# Designing a nanobody against a Chitinophaga immunity protein

The site on this Immunity protein 40 domain-containing protein from Chitinophaga posed a problem of mixed chemistry. An isoleucine, two prolines and two tyrosines offered nonpolar surface, but acidic and basic side chains lay among them. A binder had to cover the greasy parts without leaving nearby charges poorly paired.

Target sequence: MKLVGFIKELDNYDWASPLCNELGEESNAEELVNNIISYLEKGKLILGWMGYFVDLRTQDPIAPHAFLTDGVWVWPSYYLYYLKMYPQYKLDNSFINYLREKNFVIGEILNEDAILNEFIEKLKN

Starting nanobody (VHH): EVQLVESGGGVVQPGGSLRLSCVASRIIYNLDYMAWYRQTPGNQRDWLATILSNGGGLYADSVKGRFTVSRDNAKNTVYLQMNSLRPEDTALYYCRDILTDYWGQGTLVTVSS

Computed backbone of the complex, before any changes:
Amino acid sequence: MKLVGFIKELDNYDWASPLCNELGEESNAEELVNNIISYLEKGKLILGWMGYFVDLRTQDPIAPHAFLTDGVWVWPSYYLYYLKMYPQYKLDNSFINYLREKNFVIGEILNEDAILNEFIEKLKN
Amino acid sequence: EVQLVESGGGVVQPGGSLRLSCVASRIIYNLDYMAWYRQTPGNQRDWLATILSNGGGLYADSVKGRFTVSRDNAKNTVYLQMNSLRPEDTALYYCRDILTDYWGQGTLVTVSS
């Protein structure tokens, strides 16, 4: 499984990057961002707990504590919010190419238990 | 310019219900991350609920199960359905667009016998 949209200040994993490193100089095309967000909204919940993620500037709650998948990638529930809030949010080229090849259509997810197990092992390391 | 106007406040008995409305003046039919707050005298505004992009709600523990946030994109309006109201729910209620940081002027809710 592959990971996208993790922000170190929110998840505090060693492999995640700080928000400032995820911001570029150029704005993303609005249509592309909308397509990505529509895809991400259809993800399947694989892990969740009580509480919420916040906007780092204001501390306002903007997402439940949850991680989602499409059977290949895993993303945090707050990824959608940060894509909307920051037009300069750097897009992962591997993820975008993958989405384009699928024409932004999420398929049936049959391997969620395997993805969850792989993700949990990643969180331990 | 975005203006947010709350309405629907009033006086209600304990155990009663009210529905608050927040109308945005722009034609912005995607009301993602609109949120409700309340404020009592001498205190900061407390977060109550946020509408998520999928139309679902995120709630503070103090109102979970009693309050429901919803939206009508055709009317450019966000709602806060408040049930099982208590005297401690007495406050000035605000809506806010988190993405743009615009606030409404507030609508007063009084819960008393």
């Amino acid at each position: 499984m592959k990971l996208v949209g993790f922000i170190k200040e929110l998840d505090n994993y060693d492999w995640a990057s700080p928000l400032c490193n995820e911001l570029g100089e150029e704005s993303n095309a609005e249509e592309l961002v909308n397509n990505i967000i529509s895809y991400l909204e259809k993800g399947k919940l694989i892990l969740g707990w009580m509480g919420y993620f916040v906007d780092l500037r204001t501390q306002d709650p903007i997402a439940p504590h949850a991680f989602l998948t499409d059977g290949v990638w895993v993303w945090p529930s707050y990824y959608l919010y940060y894509l909307k809030m920051y037009p300069q949010y750097k897009l992962d080229n591997s993820f975008i190419n993958y989405l384009r090849e699928k024409n932004f259509v999420i398929g049936e997810i049959l391997n969620e238990d395997a993805i969850l197990n792989e993700f949990i092992e990643k969180l331990k390391n | 310019e975005v203006q947010l106007v709350e309405s629907g406040g009033g006086v209600v008995q304990p155990g009663g219900s009210l529905r608050l409305s927040c109308v945005a003046s722009r034609i912005i039919y995607n009301l993602d991350y609109m949120a409700w707050y309340r404020q009592t005298p001498g205190n900061q505004r407390d977060w109550l609920a946020t509408i998520l992009s999928n139309g679902g709600g995120l709630y503070a523990d103090s109102v979970k199960g009693r309050f429901t946030v919803s939206r009508d994109n055709a009317k450019n309006t966000v709602y806060l359905q408040m049930n099982s109201l208590r005297p401690e729910d007495t406050a000035l209620y605000y809506c806010r667009d988190i993405l743009t940081d615009y606030w409404g002027q507030g609508t007063l809710v009084t819960v008393s016998s």

All structures and binding changes described here were computed, not measured. Residues are numbered sequentially along each chain, not by an antibody scheme. A script chose the changes, and each variant was made from and compared with the best design up to that point, called the parent.

## R96N

Should the binder carry R96N, its affinity for the target was predicted to fall sharply. In the parent, R96 in CDR3 formed a salt bridge with target D60, whereas the variant could not be placed on the target with confidence. Asparagine is shorter and uncharged, so it probably could not replace that pairing.

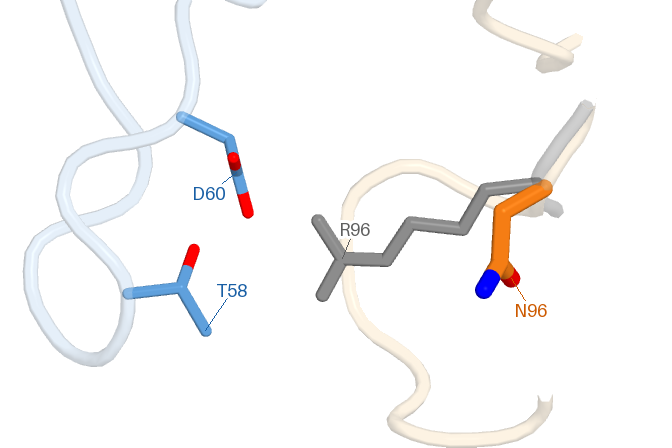
R96N laid onto the parent's pose near target T58 and D60, with the old side chain gray, the new one orange and target residues blue. In every panel, a dashed line is a polar contact in that particular model; the text counts only contacts that most of the models share.

## D32E/T50A

For predicted binding, D32E/T50A was strongly detrimental. D32 in CDR1 had lain against target K84 in a salt bridge, and T50 in CDR2 had hydrogen-bonded to the backbone of target P61. No reliable complex emerged. Glutamate keeps the charge but extends it farther, while alanine removes the hydroxyl, and either could have been responsible.

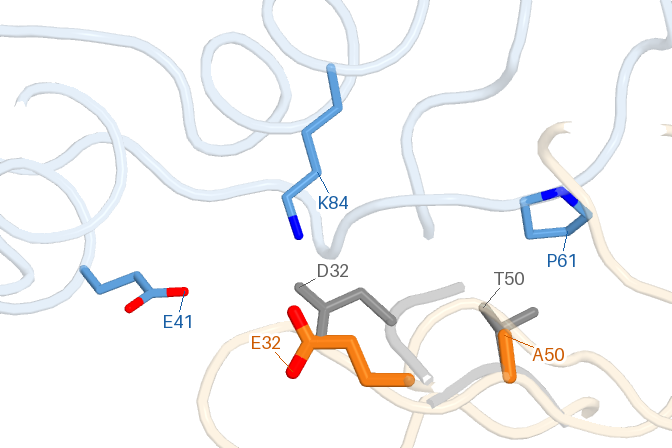
D32E/T50A overlaid on the parent's pose, with target E41, P61 and K84.

## T50Y/L58W

In silico, T50Y/L58W lowered affinity considerably. Besides replacing T50, it altered L58 in CDR2, which had rested on target Y52 and the stretch from P61 to P64. The variant's position was uncertain. Two large rings may have crowded a surface that smaller side chains already fitted, though their effects could not be separated.

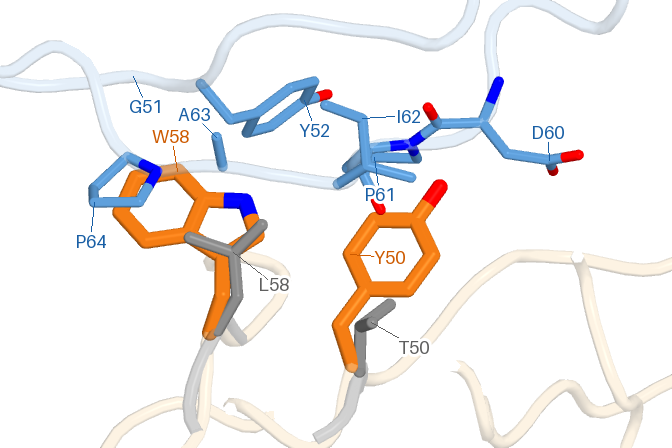
T50Y/L58W superposed on the parent's pose, with target G51, Y52 and D60 through P64.

## I28T

Following I28T, the target was predicted to be bound better than by the parent. Neither isoleucine nor threonine at this CDR1 position made lasting contact with the target, so the contacts did not explain the gain. A smaller, more polar residue may have influenced the loop's shape. I28T became the new parent.

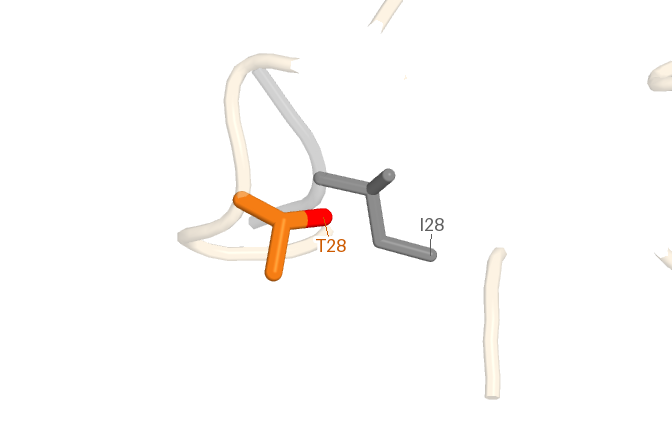
Close-up of I28T, with no target residue near enough to be drawn.

## N30R/Y33L

With N30R/Y33L in CDR1, the binder's affinity was expected to drop steeply. N30 had only grazed target K84, while Y33 had packed against target I62 and Y81. The modelling found no dependable arrangement for the variant. Arginine could have been repelled by the lysine, or leucine could have missed surface that the ring had covered.

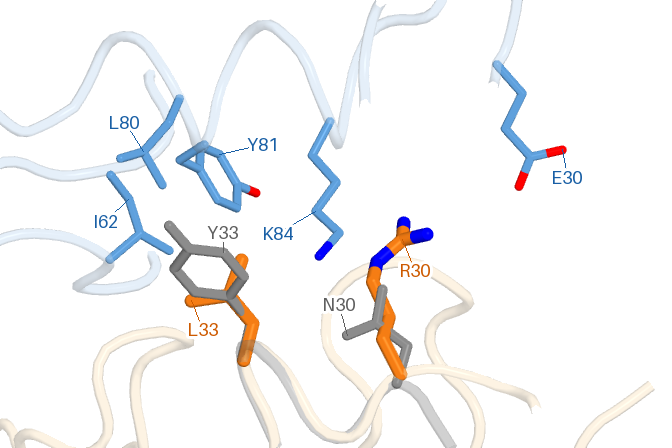
N30R/Y33L laid onto the parent's pose, with target E30, I62, L80, Y81 and K84.

## D32N/L99Y

D32N/L99Y was very harmful to modelled binding. In this parent, D32 paired with target K84 but also sat near the like charge of target E41, and L99 in CDR3 nestled against target Y81, K84 and M85. The variant had no settled binding mode. Asparagine would ease the repulsion at the cost of the salt bridge, and tyrosine might be too bulky for the leucine's place.

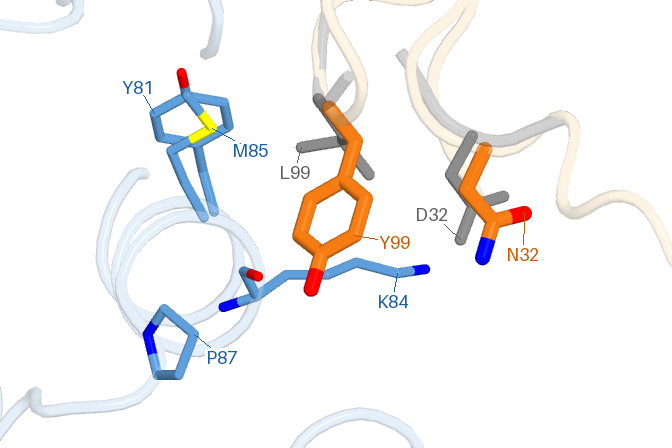
D32N/L99Y overlaid on the parent's pose, with target Y81, K84, M85 and P87.

## L58I/R96Y

In the calculations, L58I/R96Y greatly reduced affinity. L58 had covered target Y52 and P61 through P64, R96 had paired with target D60, and the variant could not be docked reliably. Isoleucine only rearranges leucine's branching, whereas tyrosine removes a charge. Given the R96N result, the lost salt bridge was the likelier cause.

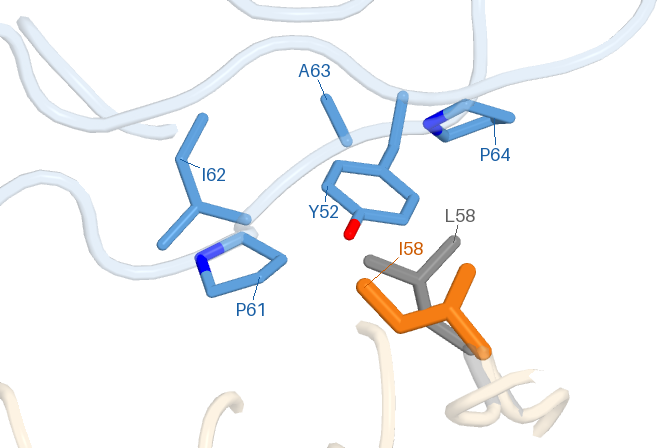
The L58I change superposed on the parent's pose, with target Y52 and P61 through P64.

## N30L/R96S

After N30L/R96S, predicted binding was far worse than the parent's. N30 had little contact with target K84 to lose, but serine could not reproduce the salt bridge from R96 to target D60. Again the placement was unresolved. Although N30L might have contributed, a small neutral residue at 96 had now fared as poorly as a large one.

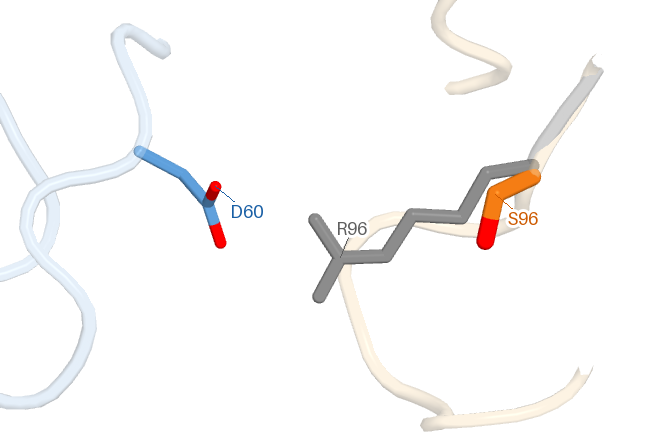
The R96S change laid onto the parent's pose, with target D60.

## N30Y

With N30Y, the binder's affinity was predicted to hold about steady. Where asparagine had brushed target K84, tyrosine hydrogen-bonded to target E30, and binder I98 gained contact with target D60. A hydrogen bond at the rim competes with water, which may be why it brought no clear benefit. The change was not kept.

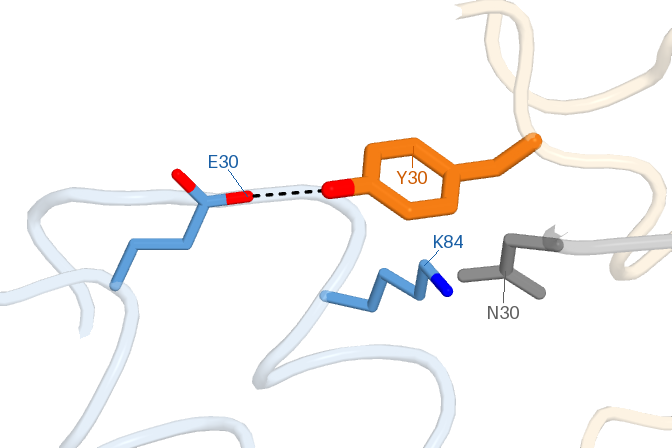
Close-up of N30Y with target E30 and K84.

## Y33D

For computed binding, Y33D was severely detrimental. The tyrosine had lain against target I62 and Y81, and without it no convincing complex formed in the model. Because this change came alone, it showed that position 33 mattered. Aspartate probably failed to cover these largely nonpolar neighbours, and its charge would be costly to bury.

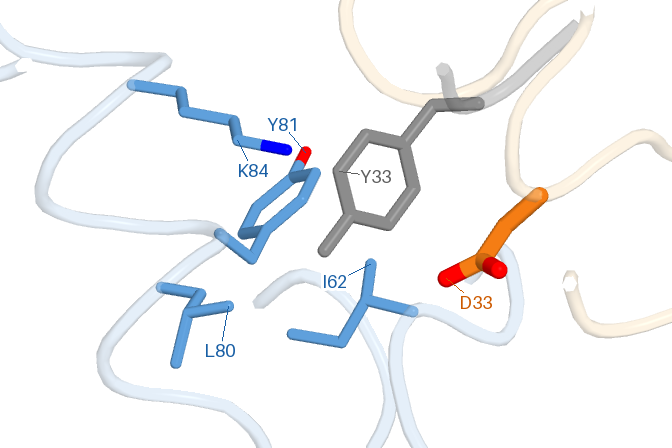
Close-up of Y33D with target I62, L80, Y81 and K84.

## D32E/L52Y

In silico, D32E/L52Y weakened binding markedly. D32 had sat between an attraction to target K84 and a repulsion from target E41, while L52 in CDR2 had lightly touched target I62 and P64. The variant's orientation was left in doubt. Both variants containing D32E had now lost ground, hinting that length mattered there, but a ring at binder position 52 could also have been the problem.

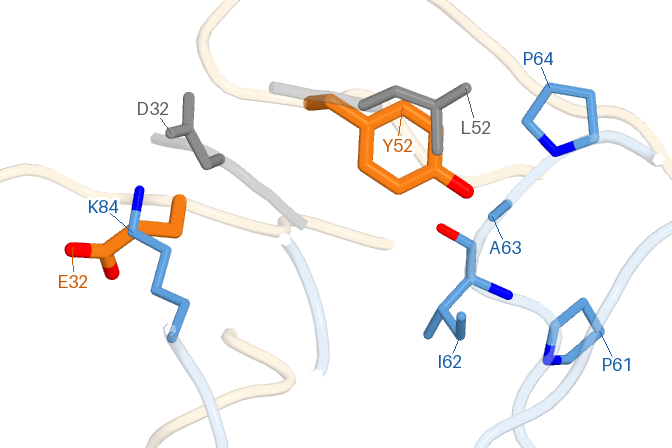
D32E/L52Y overlaid on the parent's pose, with target P61 through P64 and K84.

## Y33V/L58I

Following Y33V/L58I, the target was expected to be held much more weakly. Y33 had contacted target I62 and Y81, and L58 had contacted target Y52 and P61 through P64. No trustworthy pose was obtained. Valine is nonpolar but short, so together with the leucine and aspartate results this suggested that position 33 needed the reach of a ring. The part played by L58I was not isolated.

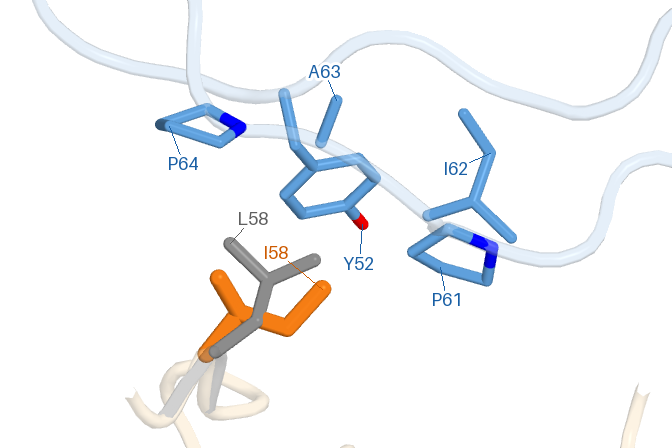
The L58I change superposed on the parent's pose, with target Y52 and P61 through P64.

## L52F/S53Y

Should the binder carry L52F/S53Y, a large fall in affinity was predicted. L52 had skimmed target I62 and P64, and its CDR2 neighbour S53 had hydrogen-bonded to target E41. The variant found no well-defined fit. Tyrosine retains a hydroxyl but holds it much farther from the backbone, and two adjacent rings may have been more than the space allowed.

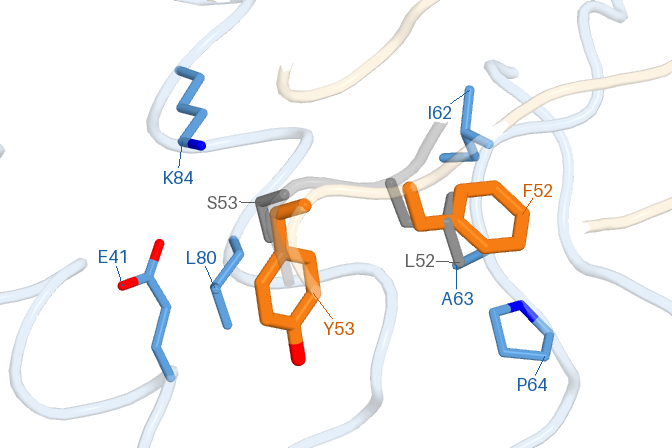
Close-up of L52F/S53Y with target E41, I62, A63, P64, L80 and K84.

## D32K/L99F

For modelled binding, D32K/L99F was highly unfavorable. The parent's D32 had paired with target K84 close to target E41, and L99 had packed against target Y81, K84 and M85. The complex became too uncertain to read contacts from. Lysine might suit E41 but would face a like charge at K84, and phenylalanine might fit poorly in the leucine's place. Both changes remained suspects.

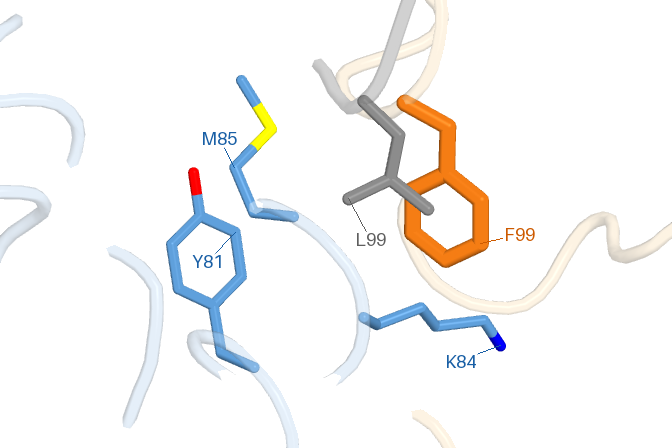
The L99F change laid onto the parent's pose, with target Y81, K84 and M85.

## Y29S/L58I

In silico, Y29S/L58I raised affinity for the target. Y29 in CDR1 had made no consistent contact, whereas serine just reached target K84. I58 covered the same target residues as leucine had, Y52 and P61 through P64. Elsewhere, the backbone of binder N54 gained a hydrogen bond to target E41, and binder R96 and I98 both came to pack against target D60.

These additions suggested a slightly closer seating, though neither change could take sole credit. Isoleucine was evidently compatible with position 58 here, which pointed toward R96Y and Y33V in the earlier losses. This variant became the parent.

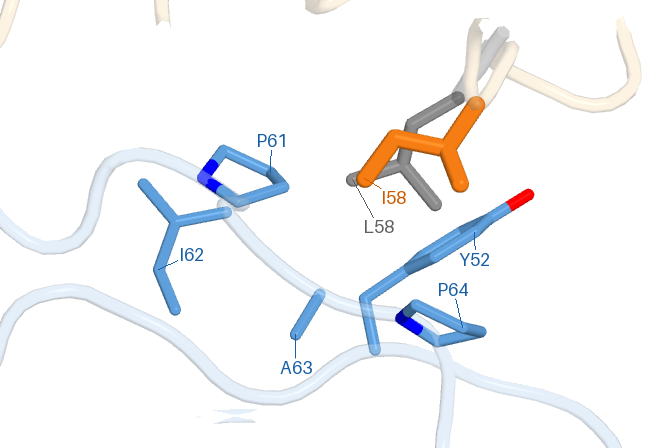
Close-up of L58I with target Y52 and P61 through P64.

## T50S/Y59F

After T50S/Y59F, predicted binding fell well below the parent's. T50 had hydrogen-bonded to the backbone of target P61, and Y59 in CDR2 had used its own backbone to hydrogen-bond with target Y52. The variant could not be positioned with any certainty. Both bonds remained chemically possible, so the contacts did not account for the loss. The missing methyl or ring hydroxyl may have helped hold CDR2 in shape.

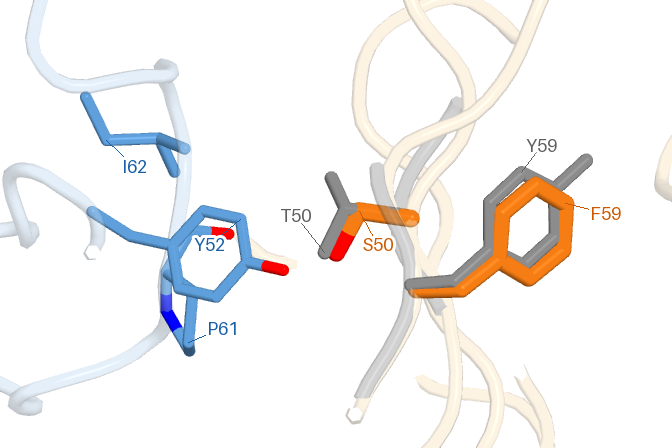
T50S/Y59F overlaid on the parent's pose, with target Y52, P61 and I62.

## The final design

The best design carried I28T/Y29S/L58I. It was predicted to bind far better than the starting nanobody, with moderate confidence in the modelled interface.

Final sequence: EVQLVESGGGVVQPGGSLRLSCVASRITSNLDYMAWYRQTPGNQRDWLATILSNGGGIYADSVKGRFTVSRDNAKNTVYLQMNSLRPEDTALYYCRDILTDYWGQGTLVTVSS

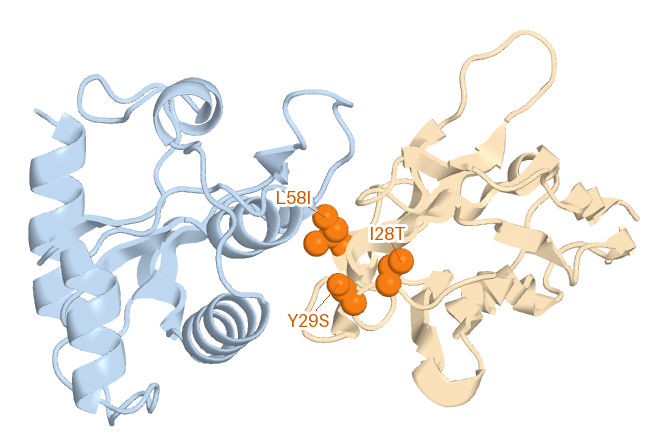
The whole final complex, with the target pale blue, the binder pale orange and side chains that differ from the start as orange spheres.

## What the target wants from a binder

The predictions favored a positive charge at binder position 96, where arginine paired with target D60, and tyrosine at 33, against target I62, Y81 and K84. These had the firmest support, since a single change at either caused a large loss of predicted binding.

Around them, the favored design used branched aliphatic side chains: I58 on target Y52 and P61 through P64, I98 on target D60, I62 and Y81, and L99 on target Y81, K84 and M85. Short polar residues supplied the pairings, with D32 to target K84, T50 to the target P61 backbone and S53 to target E41. Evidence at 32, 50, 53, 58 and 99 came only from paired changes. Binder Y37, W47 and D101 met target D60, Y52/P61 and R57 respectively, but like I98 were never varied.

The predictions argued against neutralizing 96 or shrinking 33 and, less directly, against altering D32 or T50 or placing rings at 50, 52, 53, 58 or 99. Position 30 tolerated tyrosine without benefit. Both gains in predicted binding included a smaller, polar residue at 28 or 29, at the edge of the interface or beyond it, with the main contacts left intact.